# Side-chain swaps in a nanobody against a bacterial DUF968 protein

A glutamine near the end of a helix marked this site on a bacterial DUF968 domain-containing protein, a polar side chain among leucine, isoleucine and phenylalanine. The binder was a 113-residue nanobody (VHH). All structures and outcomes here came from prediction, and no affinity was measured.

Target: MTKAEREHLSRVVALGCIVCRQLGHGETPAELHHVRSGRGIAQRADNFSVIPLCHQHHRNGGHGVAIHAGRQTWEQIFGAELELLQTNLELGGSA

Starting design: QVQLQESGGGLVQAGGSLRLSCAASGNTSSINTMGWYRQAPGKEREFVAAIFRSGYTHYADSVKGRFTISRDNAKNTVYLQMNSLKPEDTAVYYCASNGQRYWGQGTQVTVSS

Numbering runs sequentially along each chain, without an antibody scheme. In the starting model, the binder's CDR1 and CDR2 loops gathered around that glutamine, Q22, and the target's hydrophobic L23, I77 and F78. CDR3 reached the target's R21, E90 and L91. Every swap was made in the binder, and each variant was compared with the current lead, initially the starting design.

## F52Y+Y56N

With F52Y+Y56N, the predicted affinity for the target fell. In CDR2, F52 had rested against the target's Q22, L23 and F78, and Y56 against L23, I77 and F78. The variant could not be placed reliably. Adding a hydroxyl to one ring and replacing the other with a small amide may have made this surface too polar.

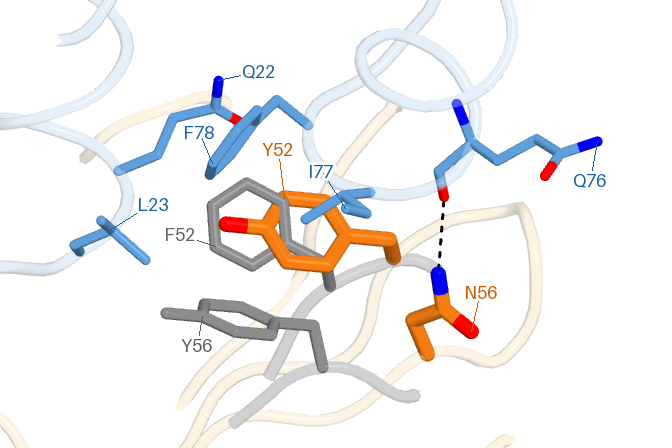
F52Y+Y56N near target Q22, L23, I77 and F78, with old side chains gray, new ones orange and target residues blue. In every panel, a dashed line is a polar contact in that particular model; a bond that most other predictions lack is treated as absent in the text.

## S54G+G99P

When S54G+G99P was applied, predicted binding went down. CDR2's S54 had touched the target's I77 and hydrogen-bonded to its backbone, while CDR3's G99 had grazed R21, Q22 and L91. No dependable pose emerged. Glycine lacks serine's hydroxyl and proline restricts the backbone, so either swap could have been responsible.

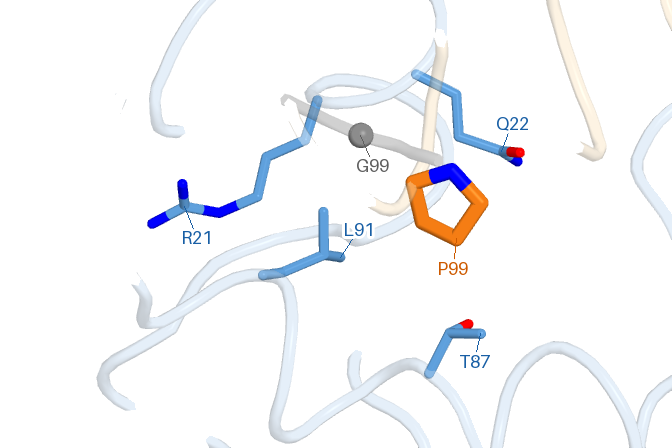
G99P with target R21, Q22, T87 and L91.

## Y56R+R101N

For Y56R+R101N, modelled binding got worse. Y56 had covered the target's hydrophobic patch, and CDR3's R101 had lain along E90, L91 and A95. The variant's position was uncertain, but a charged arginine plausibly suited the patch less well than an aromatic ring.

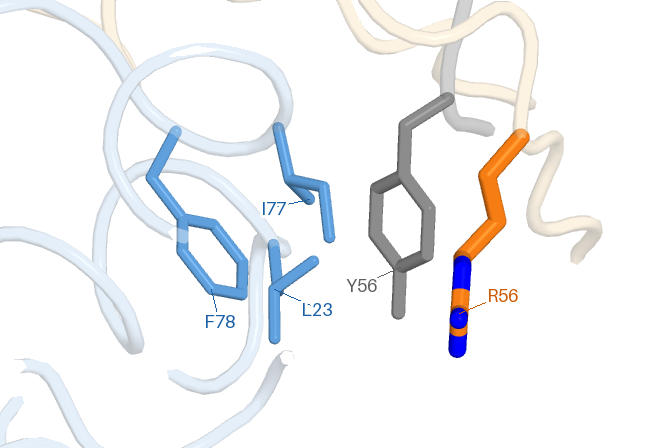
Y56R with target L23, I77 and F78.

## T33S+G99K

The binder bearing T33S+G99K was predicted to hold the target less well than the current lead. CDR1's T33 had touched and hydrogen-bonded to the target's Q22, and no trustworthy arrangement was found after the swaps. Serine retains a hydroxyl, whereas lysine at 99 brought bulk and positive charge near the target's R21, making it the likelier culprit.

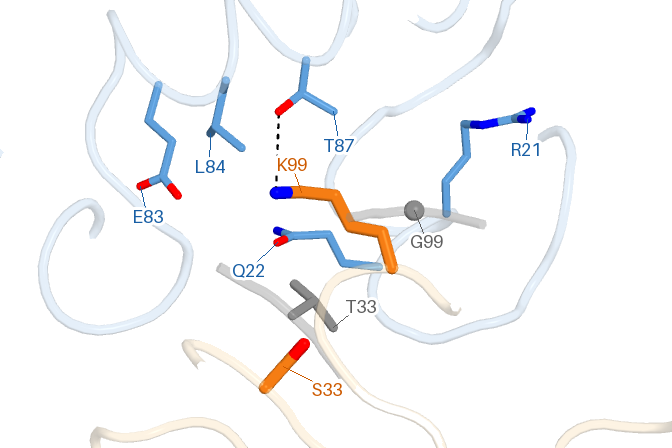
T33S+G99K with target R21, Q22 and T87.

## N98Q+G99R

The modelled interaction of the N98Q+G99R variant lost strength against the current lead. Both CDR3 residues had made only light contact, N98 with the target's Q22, T87 and L91. The complex became poorly defined, perhaps because the loop had little room for longer side chains.

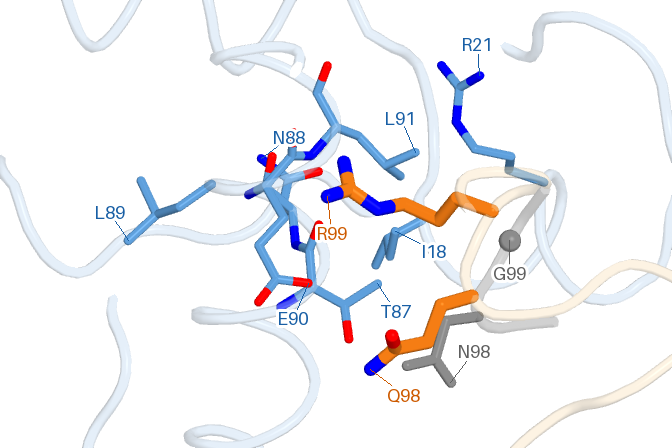
N98Q+G99R laid onto the earlier design's pose, with target R21, T87, E90 and L91.

## A50Y+S54I

With A50Y+S54I, computed affinity fell. CDR2's A50 had just reached the target's Q22, and the variant gave no reliable geometry. Tyrosine may have crowded that spot, while isoleucine at 54 had no hydroxyl to offer the backbone of the target's I77.

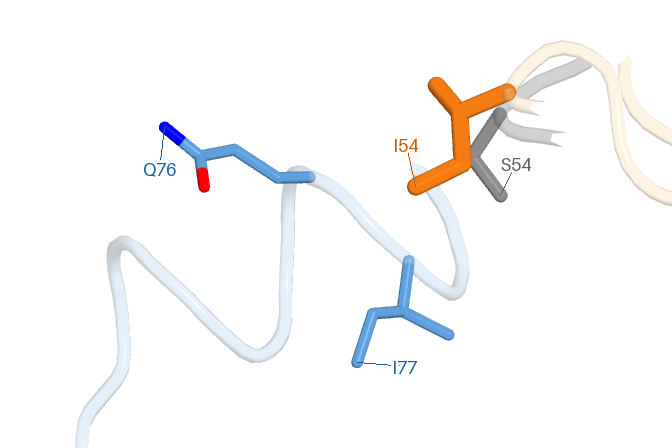
S54I laid onto the earlier design's pose, with target Q76 and I77.

## A50V+Q100N

When A50V+Q100N was applied, predicted binding went up. Where A50 had only grazed the target's Q22, V50 nestled against L23, although the binder's Y56 lost its own contact with that leucine. In CDR3, Q100 had hydrogen-bonded to the backbone of the target's R21; the shorter N100 both bonded to R21 and lay against it.

A modest hydrophobic addition and a closer-fitting amide could each have helped, but their effects were not separated. Both swaps were carried forward in the new lead.

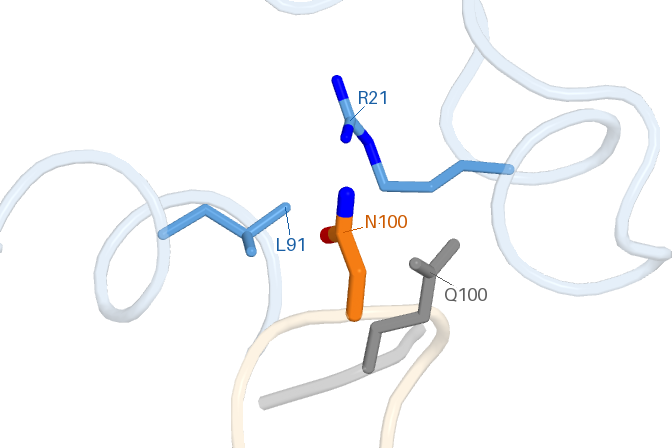
Q100N with target R21 and L91.

## N27T+R101G

For N27T+R101G, predicted binding stayed about where it was. CDR1's N27 had brushed the target's E90, and T27 made no lasting contact. R101 had leaned on E90 and L91 and hydrogen-bonded to the E90 backbone, whereas G101 merely skimmed L91. These contacts therefore seemed dispensable. The current lead was retained.

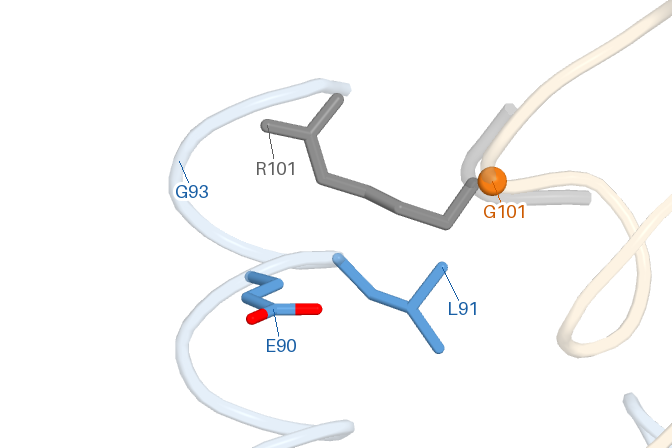
R101G with target E90, L91 and G93.

## N32R+N100L

The binder bearing N32R+N100L was predicted to bind far worse than the current lead. CDR1's N32 had bridged the target's Q22 and the F78 backbone through hydrogen bonds, and N100 had bonded to R21. No credible pose remained. Arginine was probably too long to reproduce the bridge, and leucine's side chain cannot hydrogen-bond.

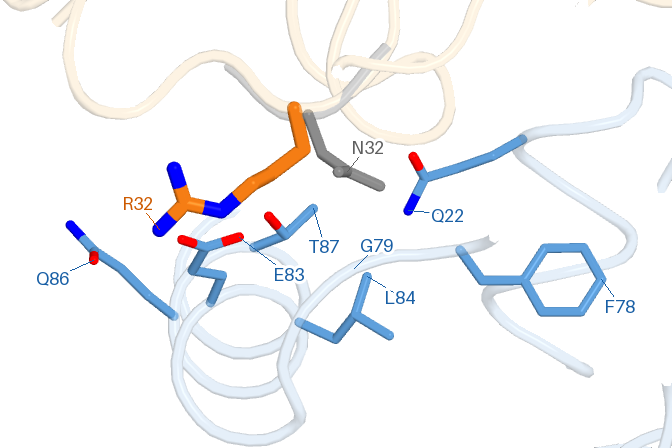
N32R laid onto the earlier design's pose, with target Q22, F78 and E83.

## T33Y+S54L

The predicted interaction of the T33Y+S54L variant lost a great deal of strength. The swaps replaced small hydroxyl-bearing residues that had bonded to the target's Q22 and the I77 backbone, and the binder could not be located with confidence. Tyrosine carries its hydroxyl much farther out and leucine has none, so both may have displaced close polar contacts.

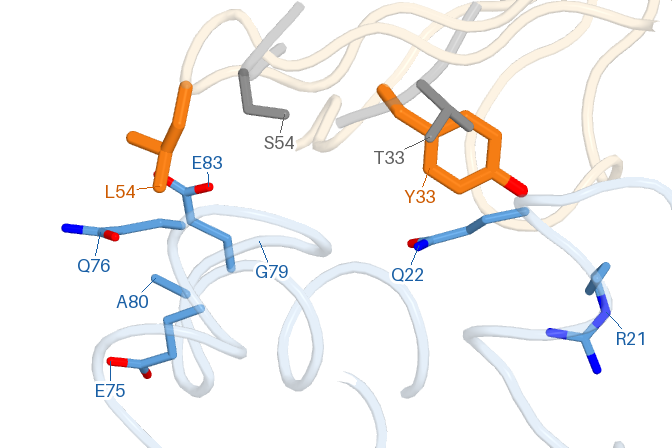
T33Y+S54L with target R21, Q22, Q76 and E83.

## G99L+N100R

With G99L+N100R, predicted affinity fell sharply. G99 had sat lightly against the target's R21 and Q22, beside the bond from N100 to R21. The new complex was unresolved. Leucine may have crowded the loop, and arginine at 100 risked repulsion from the target's arginine.

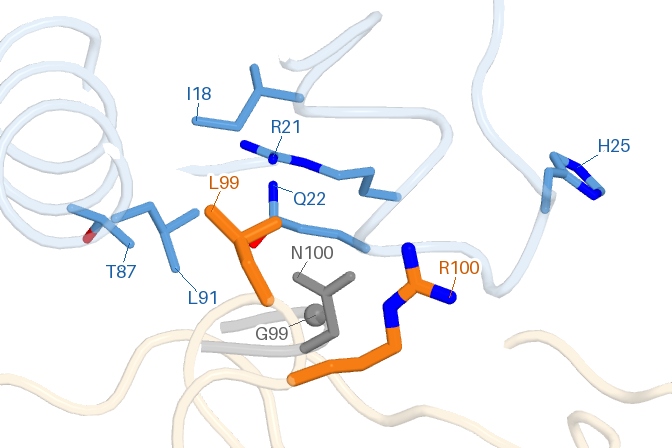
G99L+N100R with target R21, Q22, H25 and L91.

## N32Y+R101K

When N32Y+R101K was applied, modelled binding went down steeply, and the pose became uncertain. R101's contacts with the target's E90 and L91 had seemed expendable in the glycine variant. Suspicion therefore fell mainly on N32Y, which replaced the compact amide linking the target's Q22 and F78 with a bulky ring.

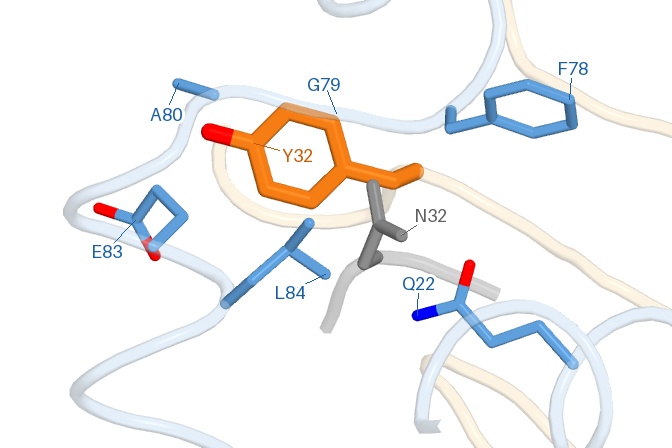
N32Y with target Q22, F78, E83 and L84.

## V50N+N98Q

For V50N+N98Q, predicted binding got much worse. In the current lead, V50 lay against the target's L23 and N98 against T87; the variant yielded no dependable contacts to compare. A polar amide probably made a poor partner for leucine, and the longer glutamine may have fitted less neatly beside T87.

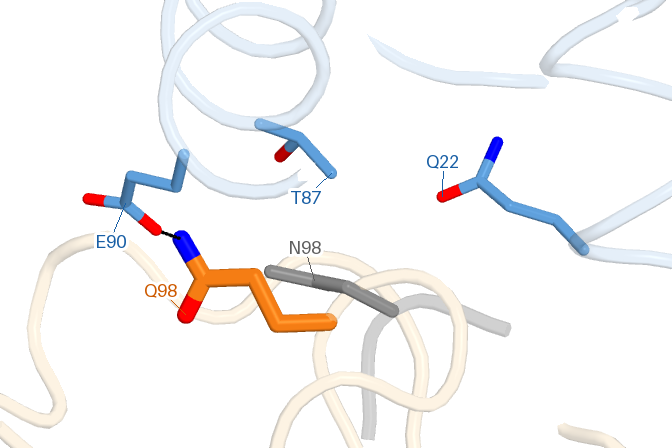
N98Q with target Q22, T87 and E90.

## S30H+Y56M

The binder bearing S30H+Y56M was expected to grip the target much less well than the current lead. CDR1's S30 had grazed the target's T87 and E90, while Y56 still rested on I77. No convincing placement was obtained. Methionine is hydrophobic, so a flat ring may have mattered at 56, though histidine at 30 could also have interfered.

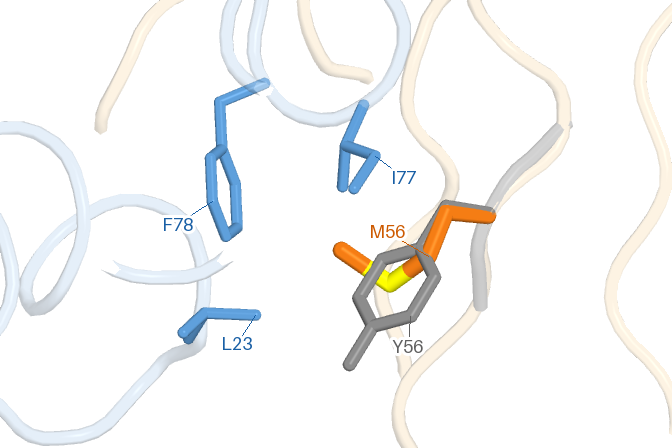
Y56M with target L23, I77 and F78.

## Y56V+N98T

The computed interaction of the Y56V+N98T variant was far weaker than the current lead's. Y56 had met the target's I77, and N98 its T87. The variant's orientation was unreliable, but both replacements branch close to the backbone and may have lacked the reach or shape for those contacts.

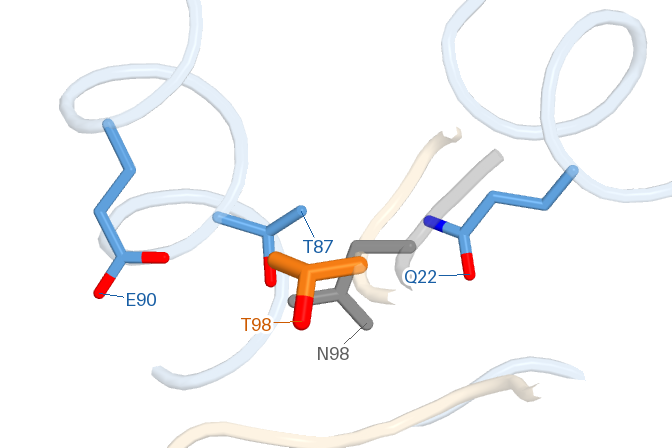
N98T laid onto the earlier design's pose, with target Q22, T87 and E90.

## S29F+T33S

With S29F+T33S, predicted affinity rose greatly. In CDR1, neither S29 nor F29 touched the target consistently. S33 preserved threonine's hydrogen bond and contact with the target's Q22, and the neighbouring N32 gained contact with L84.

These small changes did not explain so large a gain. The loop may have settled differently, but neither swap was tested alone. The result also supported G99K as the source of the earlier T33S+G99K loss. Both S29F and T33S joined the current lead.

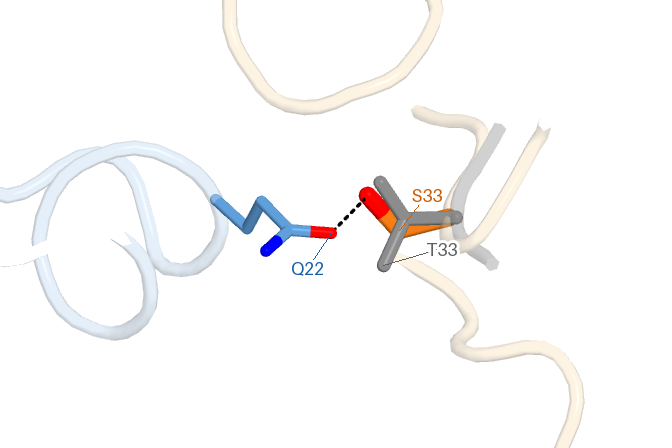
T33S with target Q22.

## S33K+N100W

When S33K+N100W was applied, predicted binding dropped heavily. S33 had hydrogen-bonded to the target's Q22 and N100 to R21, each while lying against its partner. No well-defined complex was obtained, suggesting that lysine, tryptophan or both were too large for these close contacts.

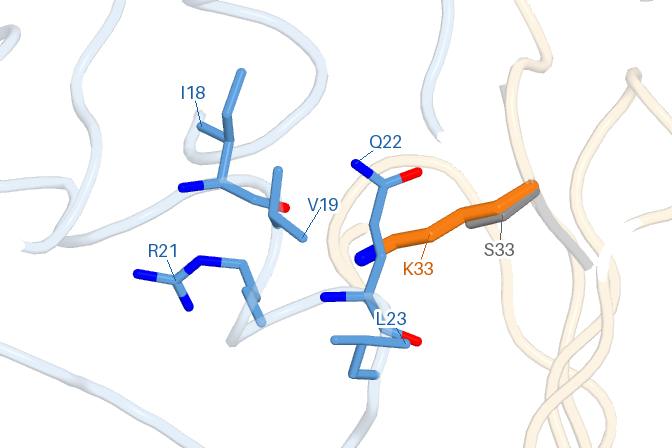
S33K laid onto the earlier design's pose, with target R21, Q22 and L23.

## H58D+N100Q

For H58D+N100Q, modelled binding got far worse. CDR2's H58 had rested on the target's L23, which D58 hardly reached. Restoring glutamine at 100 lost the hydrogen bond to R21 and left only glancing contact with R21, G24 and G26. The binder's N32 also parted from L84. A short, charged aspartate probably covered leucine poorly, and the longer amide appeared to fit R21 less well.

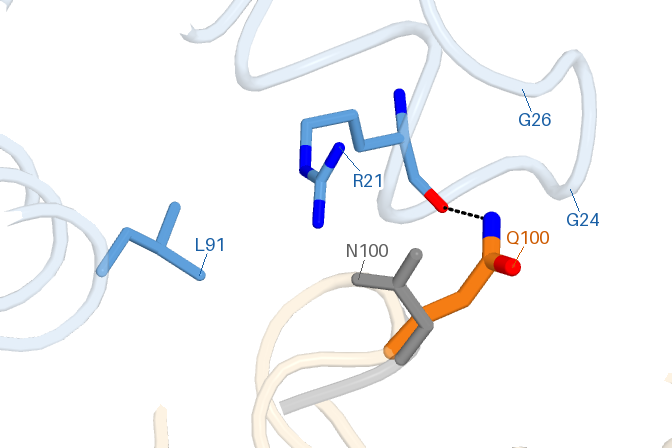
N100Q with target R21, G24, G26 and L91.

## N27H+R53N

The binder bearing N27H+R53N was predicted to bind about as well as the current lead. N27's faint contact with the target's E90 disappeared, as did the salt bridge from CDR2's R53 to E83; neither replacement engaged the target steadily. The salt bridge apparently added little, perhaps because water competed for its charges. Neither swap was kept.

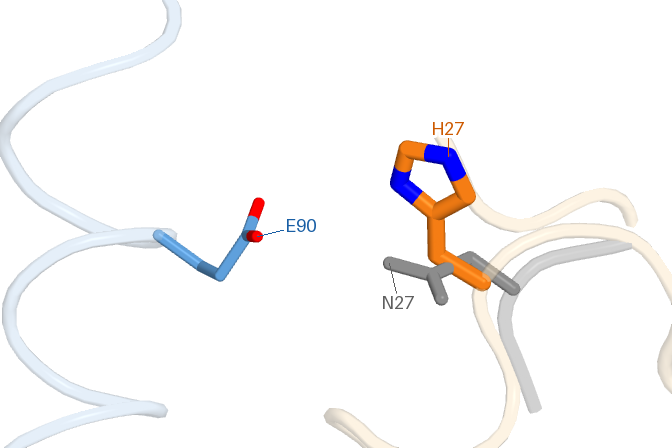
N27H with target E90.

## The final design

The best design overall carried S29F+T33S+A50V+Q100N. Its interface was modelled with confidence, and its predicted binding far exceeded that of the starting design. In this model, V50 lay against the target's Q22, and the binder's Y102 hydrogen-bonded to E90.

Final sequence: QVQLQESGGGLVQAGGSLRLSCAASGNTFSINSMGWYRQAPGKEREFVAVIFRSGYTHYADSVKGRFTISRDNAKNTVYLQMNSLKPEDTAVYYCASNGNRYWGQGTQVTVSS

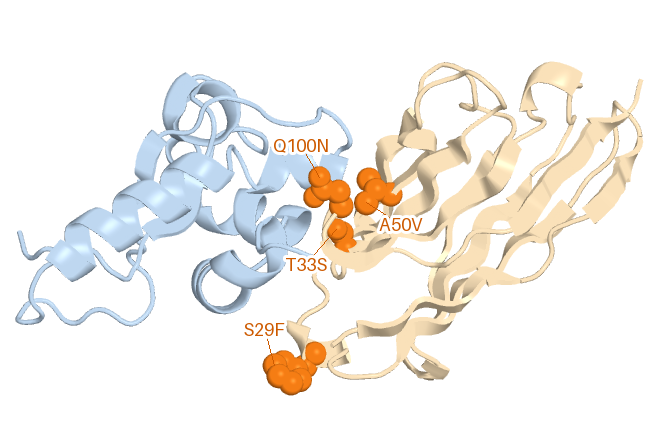
The whole final complex, with the target pale blue, the binder pale orange and side chains that differ from the start as orange spheres.

## What the predictions favored

The predictions favored small polar binder residues at the close hydrogen-bonding positions: N32 between the target's Q22 and F78 backbone, serine or threonine at 33 against Q22, S54 at the I77 backbone, and N100 against R21. Around the target's L23, I77 and F78, they favored a compact valine at 50 and the rings of F52, Y56, H58 and the unvaried framework residue F47. In CDR3, G99 and N98 were best left alone. F29 accompanied the largest gain, although its role remained unexplained.

Because swaps came in pairs, these preferences were inferences. The binder's contacts from R53 and R101 to the acidic E83 and E90 appeared to matter little. The changes to avoid were bulky side chains at 32, 33, 99 and 100, loss of the hydroxyl at 54, and polar or charged replacements facing the target's hydrophobic patch.